Researcher: The target is the anti-anti-sigma regulatory factor from Legionellaceae, with this sequence: MSISVKYFDNNILIKISGAFNTVTSLHAQPIFNELTEHIDRNIIIDLSKATRIDTSGIGALVFLFKRLRMAGYALELIGLHGQPLRKLKSLGLNQTMLIHPIV

The starting nanobody, numbered sequentially along its chain, is: QVQLQESGGGLVQAGGSLRLSCAASGTTFSSYGFGWYRQAPGKERELVAGILISSYAFYADSVKSRFTISRDNAKNTVYLQMNSLKPEDTAVYYCAAINRGYTEYQYWGQGTQVTVSS

Folding the sequences together gives this model.
Amino acid sequence: MSISVKYFDNNILIKISGAFNTVTSLHAQPIFNELTEHIDRNIIIDLSKATRIDTSGIGALVFLFKRLRMAGYALELIGLHGQPLRKLKSLGLNQTMLIHPIV
Amino acid sequence: QVQLQESGGGLVQAGGSLRLSCAASGTTFSSYGFGWYRQAPGKERELVAGILISSYAFYADSVKSRFTISRDNAKNTVYLQMNSLKPEDTAVYYCAAINRGYTEYQYWGQGTQVTVSS
Repeated sequence: MSISVKYFDNNILIKISGAFNTVTSLHAQPIFNELTEHIDRNIIIDLSKATRIDTSGIGALVFLFKRLRMAGYALELIGLHGQPLRKLKSLGLNQTMLIHPIV
Repeated sequence: QVQLQESGGGLVQAGGSLRLSCAASGTTFSSYGFGWYRQAPGKERELVAGILISSYAFYADSVKSRFTISRDNAKNTVYLQMNSLKPEDTAVYYCAAINRGYTEYQYWGQGTQVTVSS
């Protein structure tokens, strides 16, 4: 799993590659904590190269979403497909998060 | 309900440019994300570019740096600026719209033909 962060004027782009599970969530947590300390723009997560997400990964996304929403900003997901898309849909999270499909 | 109408297609020489427009009618243009798709004869429909509600834009690798998607909320219109056109860009181009809570595009335009001659 790799996480990269790129800053834009109005958005922050986070790219996640590989499996987003318990182990990899521990690597993501310092990054998400730092981003939520000074929320000043929307965050976009690119999951186009994410292969799997489990409950820990979902929890990390929900944490980020709630902190952004409380600050008046949005979390948008792009490139969602395969198992991560099915997992998010099965939990009803597509009803609350902004999702743009690849296709 | 959103209704989408594409325009701006036509015949153009390789290396030329075209600007496609997608006029959206409905009640809440600003709450929708949009995409441009294309379908060449005998091929599957494919994503060309998308633009989020936040106006963040993303592109297929085959058109990156040549095409630009944009939106004008005052005119309820999405644009696709296509530069450095190639014969392989020849296709019917479709505009599509999606709102939060959906994982597939909900509304589709009728399409506009783009033909790039060598």

Modeller: Nothing here is measured in a lab; structures and outcomes alike are computed predictions.

Researcher: The binder's Y105, in CDR3, rests against target P101. Tell me what Y105H does to predicted affinity.

Modeller: It lowers it, and the mutant has no reliable modelled placement. Aromatic rings often stack well on proline, and the smaller, more polar histidine may do so less effectively.

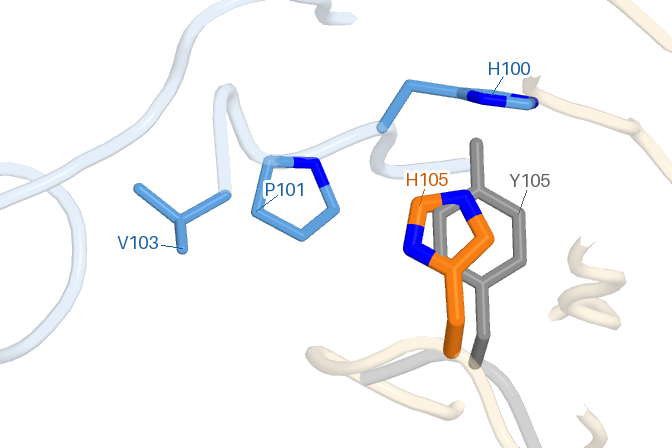
Y105H is shown near target H100, P101 and V103, with the old side chain gray, the new one orange and target residues blue. Dashes in these pictures mark polar contacts in a single prediction; some don't hold up in repeat predictions, and the text doesn't count them.

Researcher: In CDR2, Y56 touches target L13 and I44, while the backbone of CDR3's G101 hydrogen-bonds to target N94. Which way does predicted affinity move with Y56V+G101H?

Modeller: Downward, with no dependable pose. Valine may fall short of the hydrophobic patch, or histidine may crowd the backbone bonds; the effects cannot be separated.

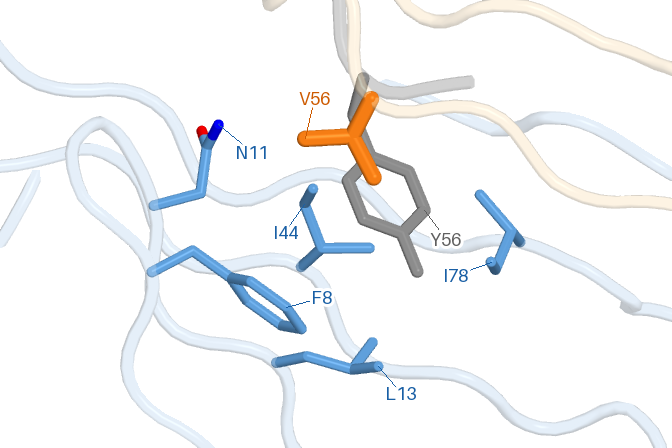
Y56V is shown with target F8, L13, I44 and I78.

Researcher: I53 in CDR2 lies against target L98. Is predicted binding diminished in the I53H mutant?

Modeller: Yes, diminished, and its placement is uncertain. A polar ring is probably a poorer partner for leucine than isoleucine's hydrocarbon side chain.

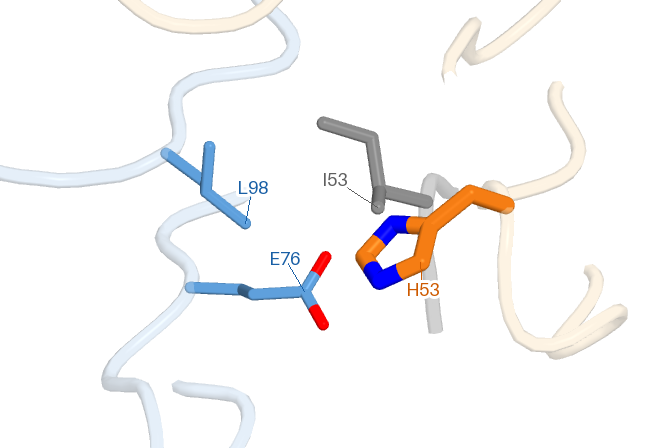
I53H appears beside target E76 and L98.

Researcher: Binder F58, in CDR2, contacts target H100, and Y105 contacts target P101. Is F58G+Y105G predicted to improve on the best design so far?

Modeller: No, it is a step backward, without a trustworthy pose. The glycines remove both aromatic surfaces and may loosen the backbone, though either edit could be responsible.

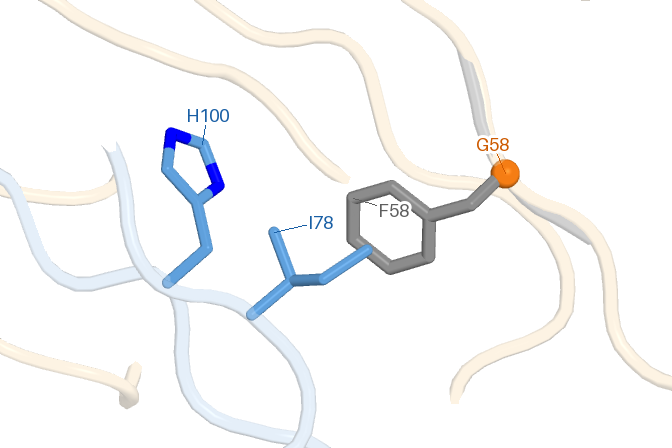
F58G is laid onto the earlier design's pose, near target I78 and H100.

Researcher: In CDR3, I98 touches target P101 and R100 touches target L98. What does I98T+R100Y do to computed affinity?

Modeller: It lowers it, leaving the new contacts uncertain. Threonine offers the proline less hydrophobic surface, and tyrosine lacks arginine's charge and flexibility; either might matter.

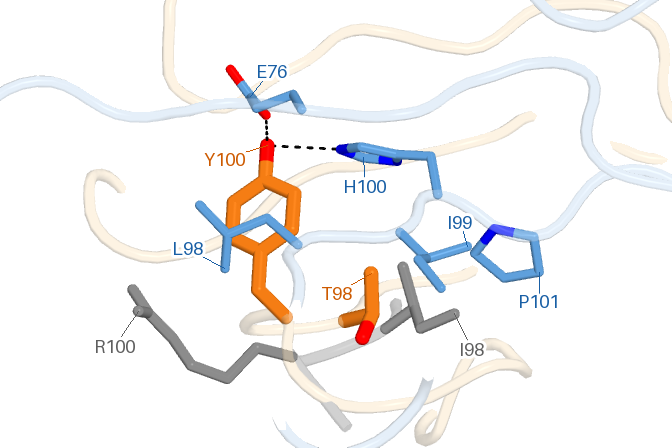
I98T+R100Y is shown with target E76, L98, H100 and P101.

Researcher: Binder G101 bonds to target N94, and nearby T103 sits against target L85, K89 and N94. Where does predicted affinity go with G101Q+T103Y?

Modeller: Down, and no convincing pose emerges. Both edits add bulk where CDR3 approaches a helical part of the target, so crowding is plausible.

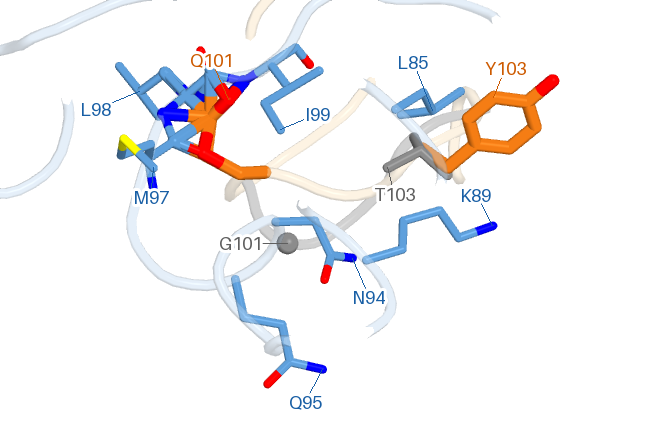
G101Q+T103Y is shown among target L85, K89, N94 and Q95.

Researcher: CDR2's L52 meets target I44, E76, I78 and H100, while binder Y105 meets target P101. Does L52Y+Y105K diminish modelled binding?

Modeller: Yes, and the binder cannot be placed reliably. Tyrosine may be too large against these target strands, or lysine may be a poor substitute for the ring on the proline.

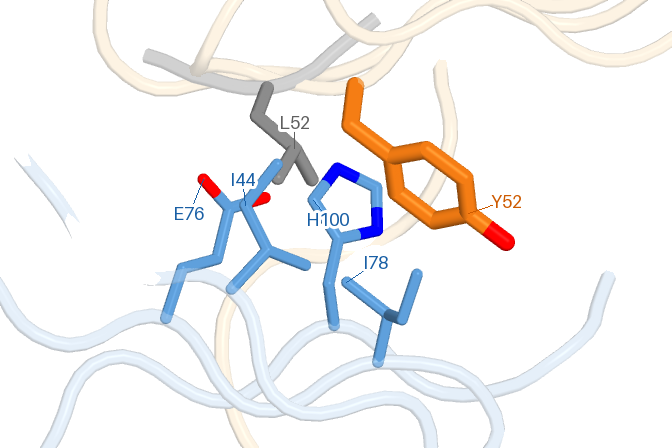
L52Y appears with target I44, E76, I78 and H100.

Researcher: In CDR2, I51 only grazes target H100, and S54 hydrogen-bonds to target E76. Is I51T+S54N expected to beat the best design so far?

Modeller: No, it falls behind, with an uncertain pose. Asparagine may not reproduce serine's hydrogen-bond geometry, or threonine may weaken the loop's internal support.

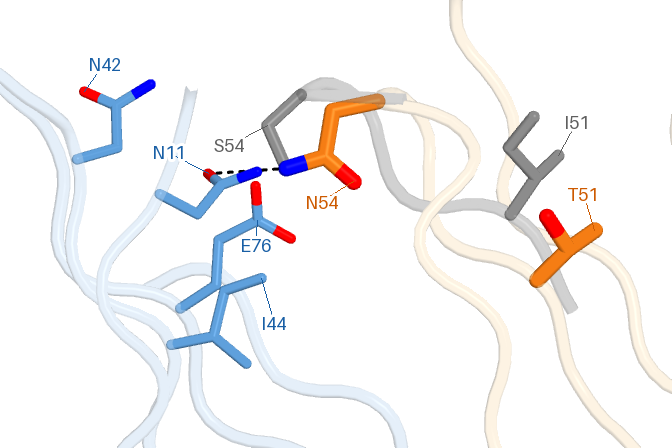
I51T+S54N is shown with target N11, N42, I44 and E76.

Researcher: Binder F58 leans on target H100. Tell me what F58I alone does to predicted affinity.

Modeller: It raises it, so F58I is carried forward. The isoleucine contacts target I78 and V103 instead, and its compact, branched shape probably fits those aliphatic neighbours better than a ring.

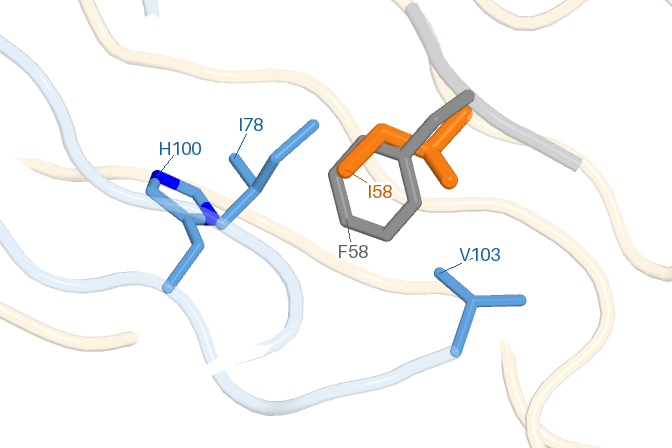
F58I is shown beside target I78, H100 and V103.

Researcher: CDR3's Y102 makes only glancing contact with target N94 and I99. Which direction does predicted affinity take when Y102I is added?

Modeller: Sharply downward, with no reliable placement. Such light contacts do not explain the loss; perhaps the tyrosine helps hold CDR3 in shape.

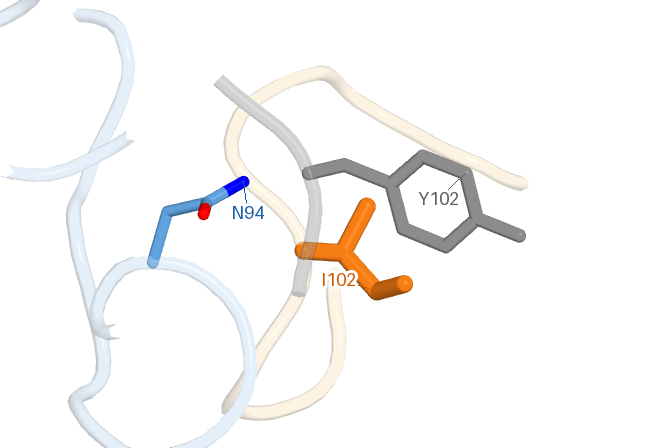
Y102I appears near target N94.

Researcher: Binder I58 now touches target I78 and V103, and R100 touches target L98. Is computed binding diminished with I58Y+R100W?

Modeller: Yes, greatly, and the pose is unresolved. Restoring a ring at binder position 58 may undo the earlier gain, and rigid tryptophan may fit poorly in arginine's place. Neither effect is isolated.

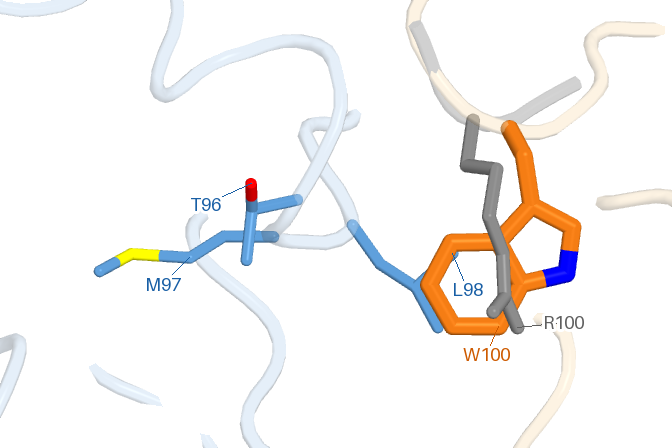
R100W is shown with target T96, M97 and L98.

Researcher: F34 in CDR1 brushes target H100, and binder G101 bonds through its backbone to target N94. Is F34Y+G101N a predicted improvement on the best design so far?

Modeller: No, a large step backward, without a credible pose. Asparagine could disturb the close backbone approach, although tyrosine's added hydroxyl could also upset the binder's own packing.

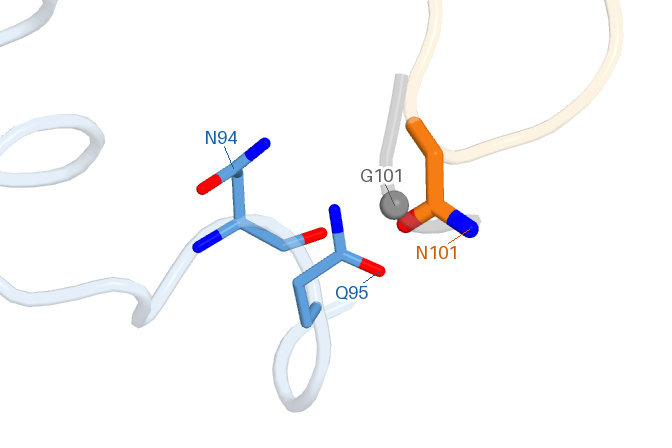
G101N is shown beside target N94 and Q95.

Researcher: G101S changes only that glycine bonded to target N94. What does it do to expected affinity?

Modeller: It lowers it greatly, and the placement is again uncertain. Even a small side chain is costly here, suggesting that the loop needs glycine's tight fit or its unusual backbone angles.

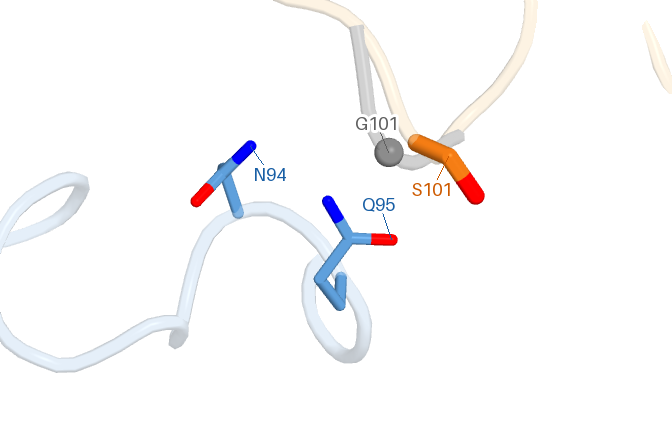
G101S is laid onto the earlier design's pose, beside target N94 and Q95.

Researcher: Binder L52 contacts target I44, E76, I78 and H100, whereas CDR3's Q106 has no consistent target contact. Which way does predicted affinity move with L52T+Q106N?

Modeller: Strongly upward, and both edits are kept. T52 retains only target H100, and N106 still has no regular partner. Binder S54 gains packing and hydrogen bonds with target N11, while losing its backbone bond to target E76. The smaller threonine may let CDR2 settle differently, though Q106N could contribute.

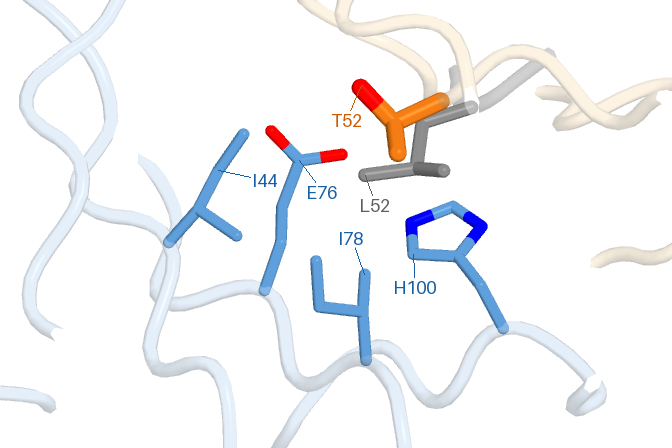
L52T is shown with target I44, E76, I78 and H100.

Researcher: Binder I58 lies against target I78 and V103, and CDR3's N99 makes no lasting contact. Is predicted binding diminished in I58N+N99S?

Modeller: No, it is enhanced, and both edits are carried forward. N58 touches just target V103, and S99 remains without a stable contact. Binder S54 regains its backbone bond to target E76 and stops packing against target N11. A small loop adjustment from either edit may account for the gain.

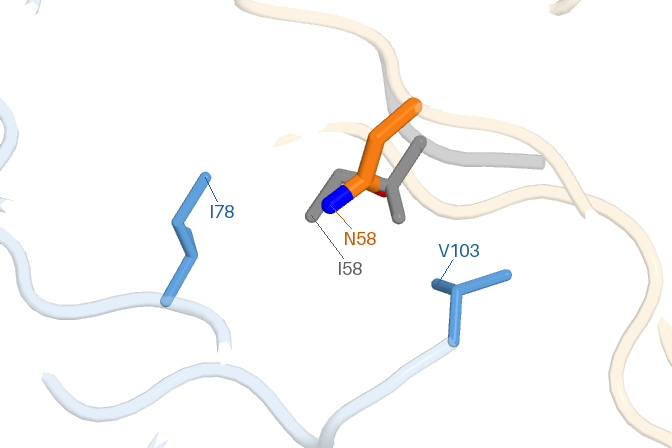
I58N appears beside target I78 and V103.

Researcher: Binder I98 rests on target P101, and G101 keeps its bonds to target N94. Is I98F+G101A predicted to improve on the best design so far?

Modeller: No, it is far worse. F98 spreads across target I99, H100 and P101, but A101 only skims target N94 and Q95, without the hydrogen bonds. Binder L47 and N58 gain contact with target I102, while S54 loses a bond to target N11, Y56 leaves target F8 and R100 leaves target Q95. The added methyl may displace the loop, consistent with G101S, but phenylalanine could also shift it.

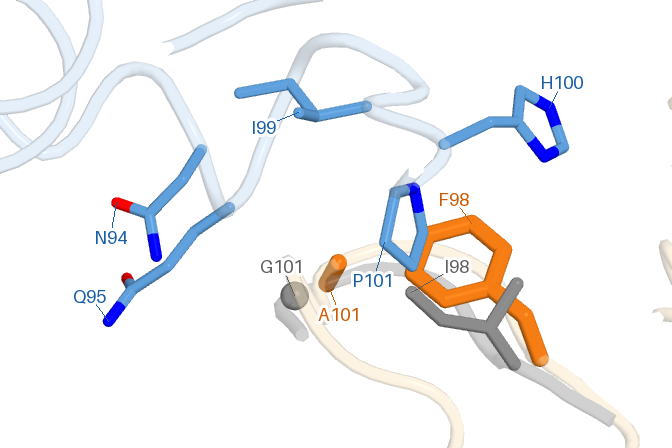
I98F+G101A is shown with target N94, Q95, I99, H100 and P101.

Researcher: Binder S54 hydrogen-bonds to target N11 and E76 and touches N42. Binder R100 lies along target Q95 and L98 and bonds to the backbone of T96. Tell me what S54Y+R100F does to modelled affinity.

Modeller: It lowers it sharply. Y54 contacts target A74, E76 and L98, keeping only its backbone bond to E76, and F100 contacts target Q95, T96 and L98 without a hydrogen bond. Binder T52 gains a bond and packing with target E76, and I53 reaches target H100, but Y56 loses target F8 and G101 loses its bond to the target's N94 backbone. The new contacts apparently cannot replace the lost polar network.

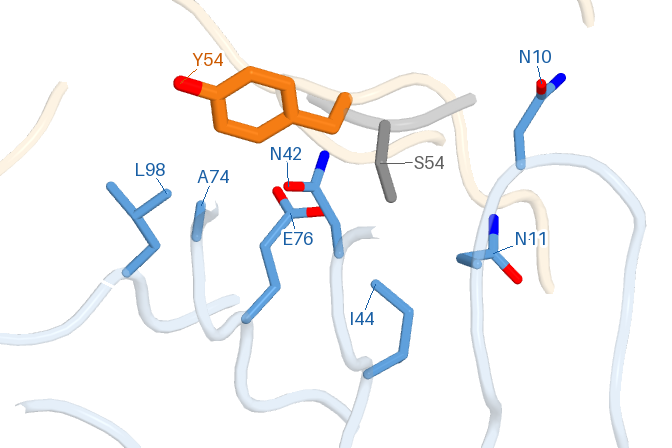
S54Y is shown among target N11, N42, A74, E76 and L98.

Researcher: CDR1's S31 has no persistent target contact, and binder T52 touches target H100. Where does predicted affinity go with S31N+T52L?

Modeller: Steeply downward. N31 finds no steady partner, while L52 again meets target I44, E76, I78 and H100. This mirrors L52T+Q106N and suggests that leucine suits the site less well despite touching more, although neither mutant changes that position alone.

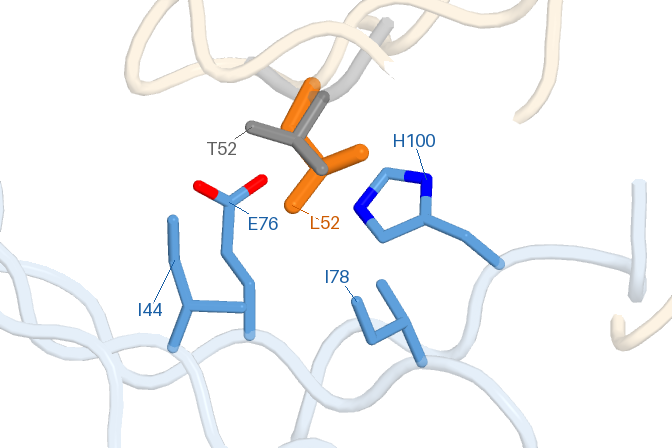
T52L appears with target I44, E76, I78 and H100.

Researcher: Which design is best overall?

Modeller: The one carrying L52T+F58N+N99S+Q106N relative to the start. It is predicted to bind far better, with a confidently modelled interface, and its sequence is: QVQLQESGGGLVQAGGSLRLSCAASGTTFSSYGFGWYRQAPGKERELVAGITISSYANYADSVKSRFTISRDNAKNTVYLQMNSLKPEDTAVYYCAAISRGYTEYNYWGQGTQVTVSS

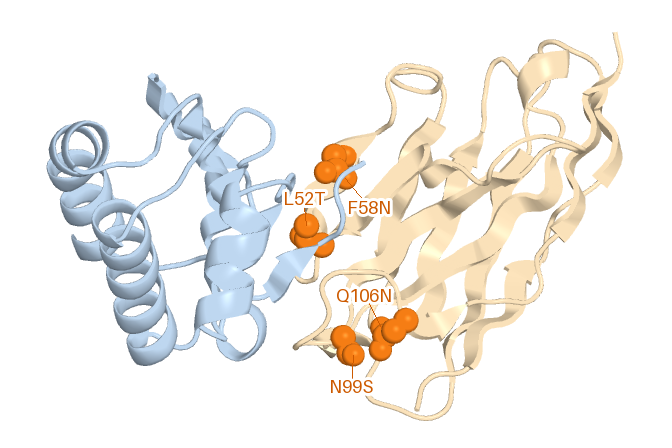
The whole final complex shows the target in pale blue and the binder in pale orange, with side chains that differ from the start as orange spheres.

Researcher: What does this target want from a binder?

Modeller: Against the target's strands, the predictions favor a CDR2 that mixes compact polar residues with hydrophobic ones. Binder T52 sits by target H100, S54 bonds to target N11 and E76, and N58 meets target V103. Aliphatic I53 covers target L98, and aromatic Y56 covers target F8, L13, I44 and I78.

In CDR3, they favor G101 for backbone bonding to target N94, R100 for reaching the target's T96 backbone, and small T103 against target L85, K89 and I99. Binder I98 and Y105 supply hydrophobic surface for target P101, and Y102 is worth keeping despite its light contact.

Single edits argue against histidine at binder position 53 or 105, phenylalanine at 58, serine at 101 and isoleucine at 102. Paired edits suggest, less firmly, avoiding other replacements for G101, bulk at 52, 54 or 103, and rings at 100. Overall, the predictions favor preserving the hydrogen bonds over filling the interface with larger side chains.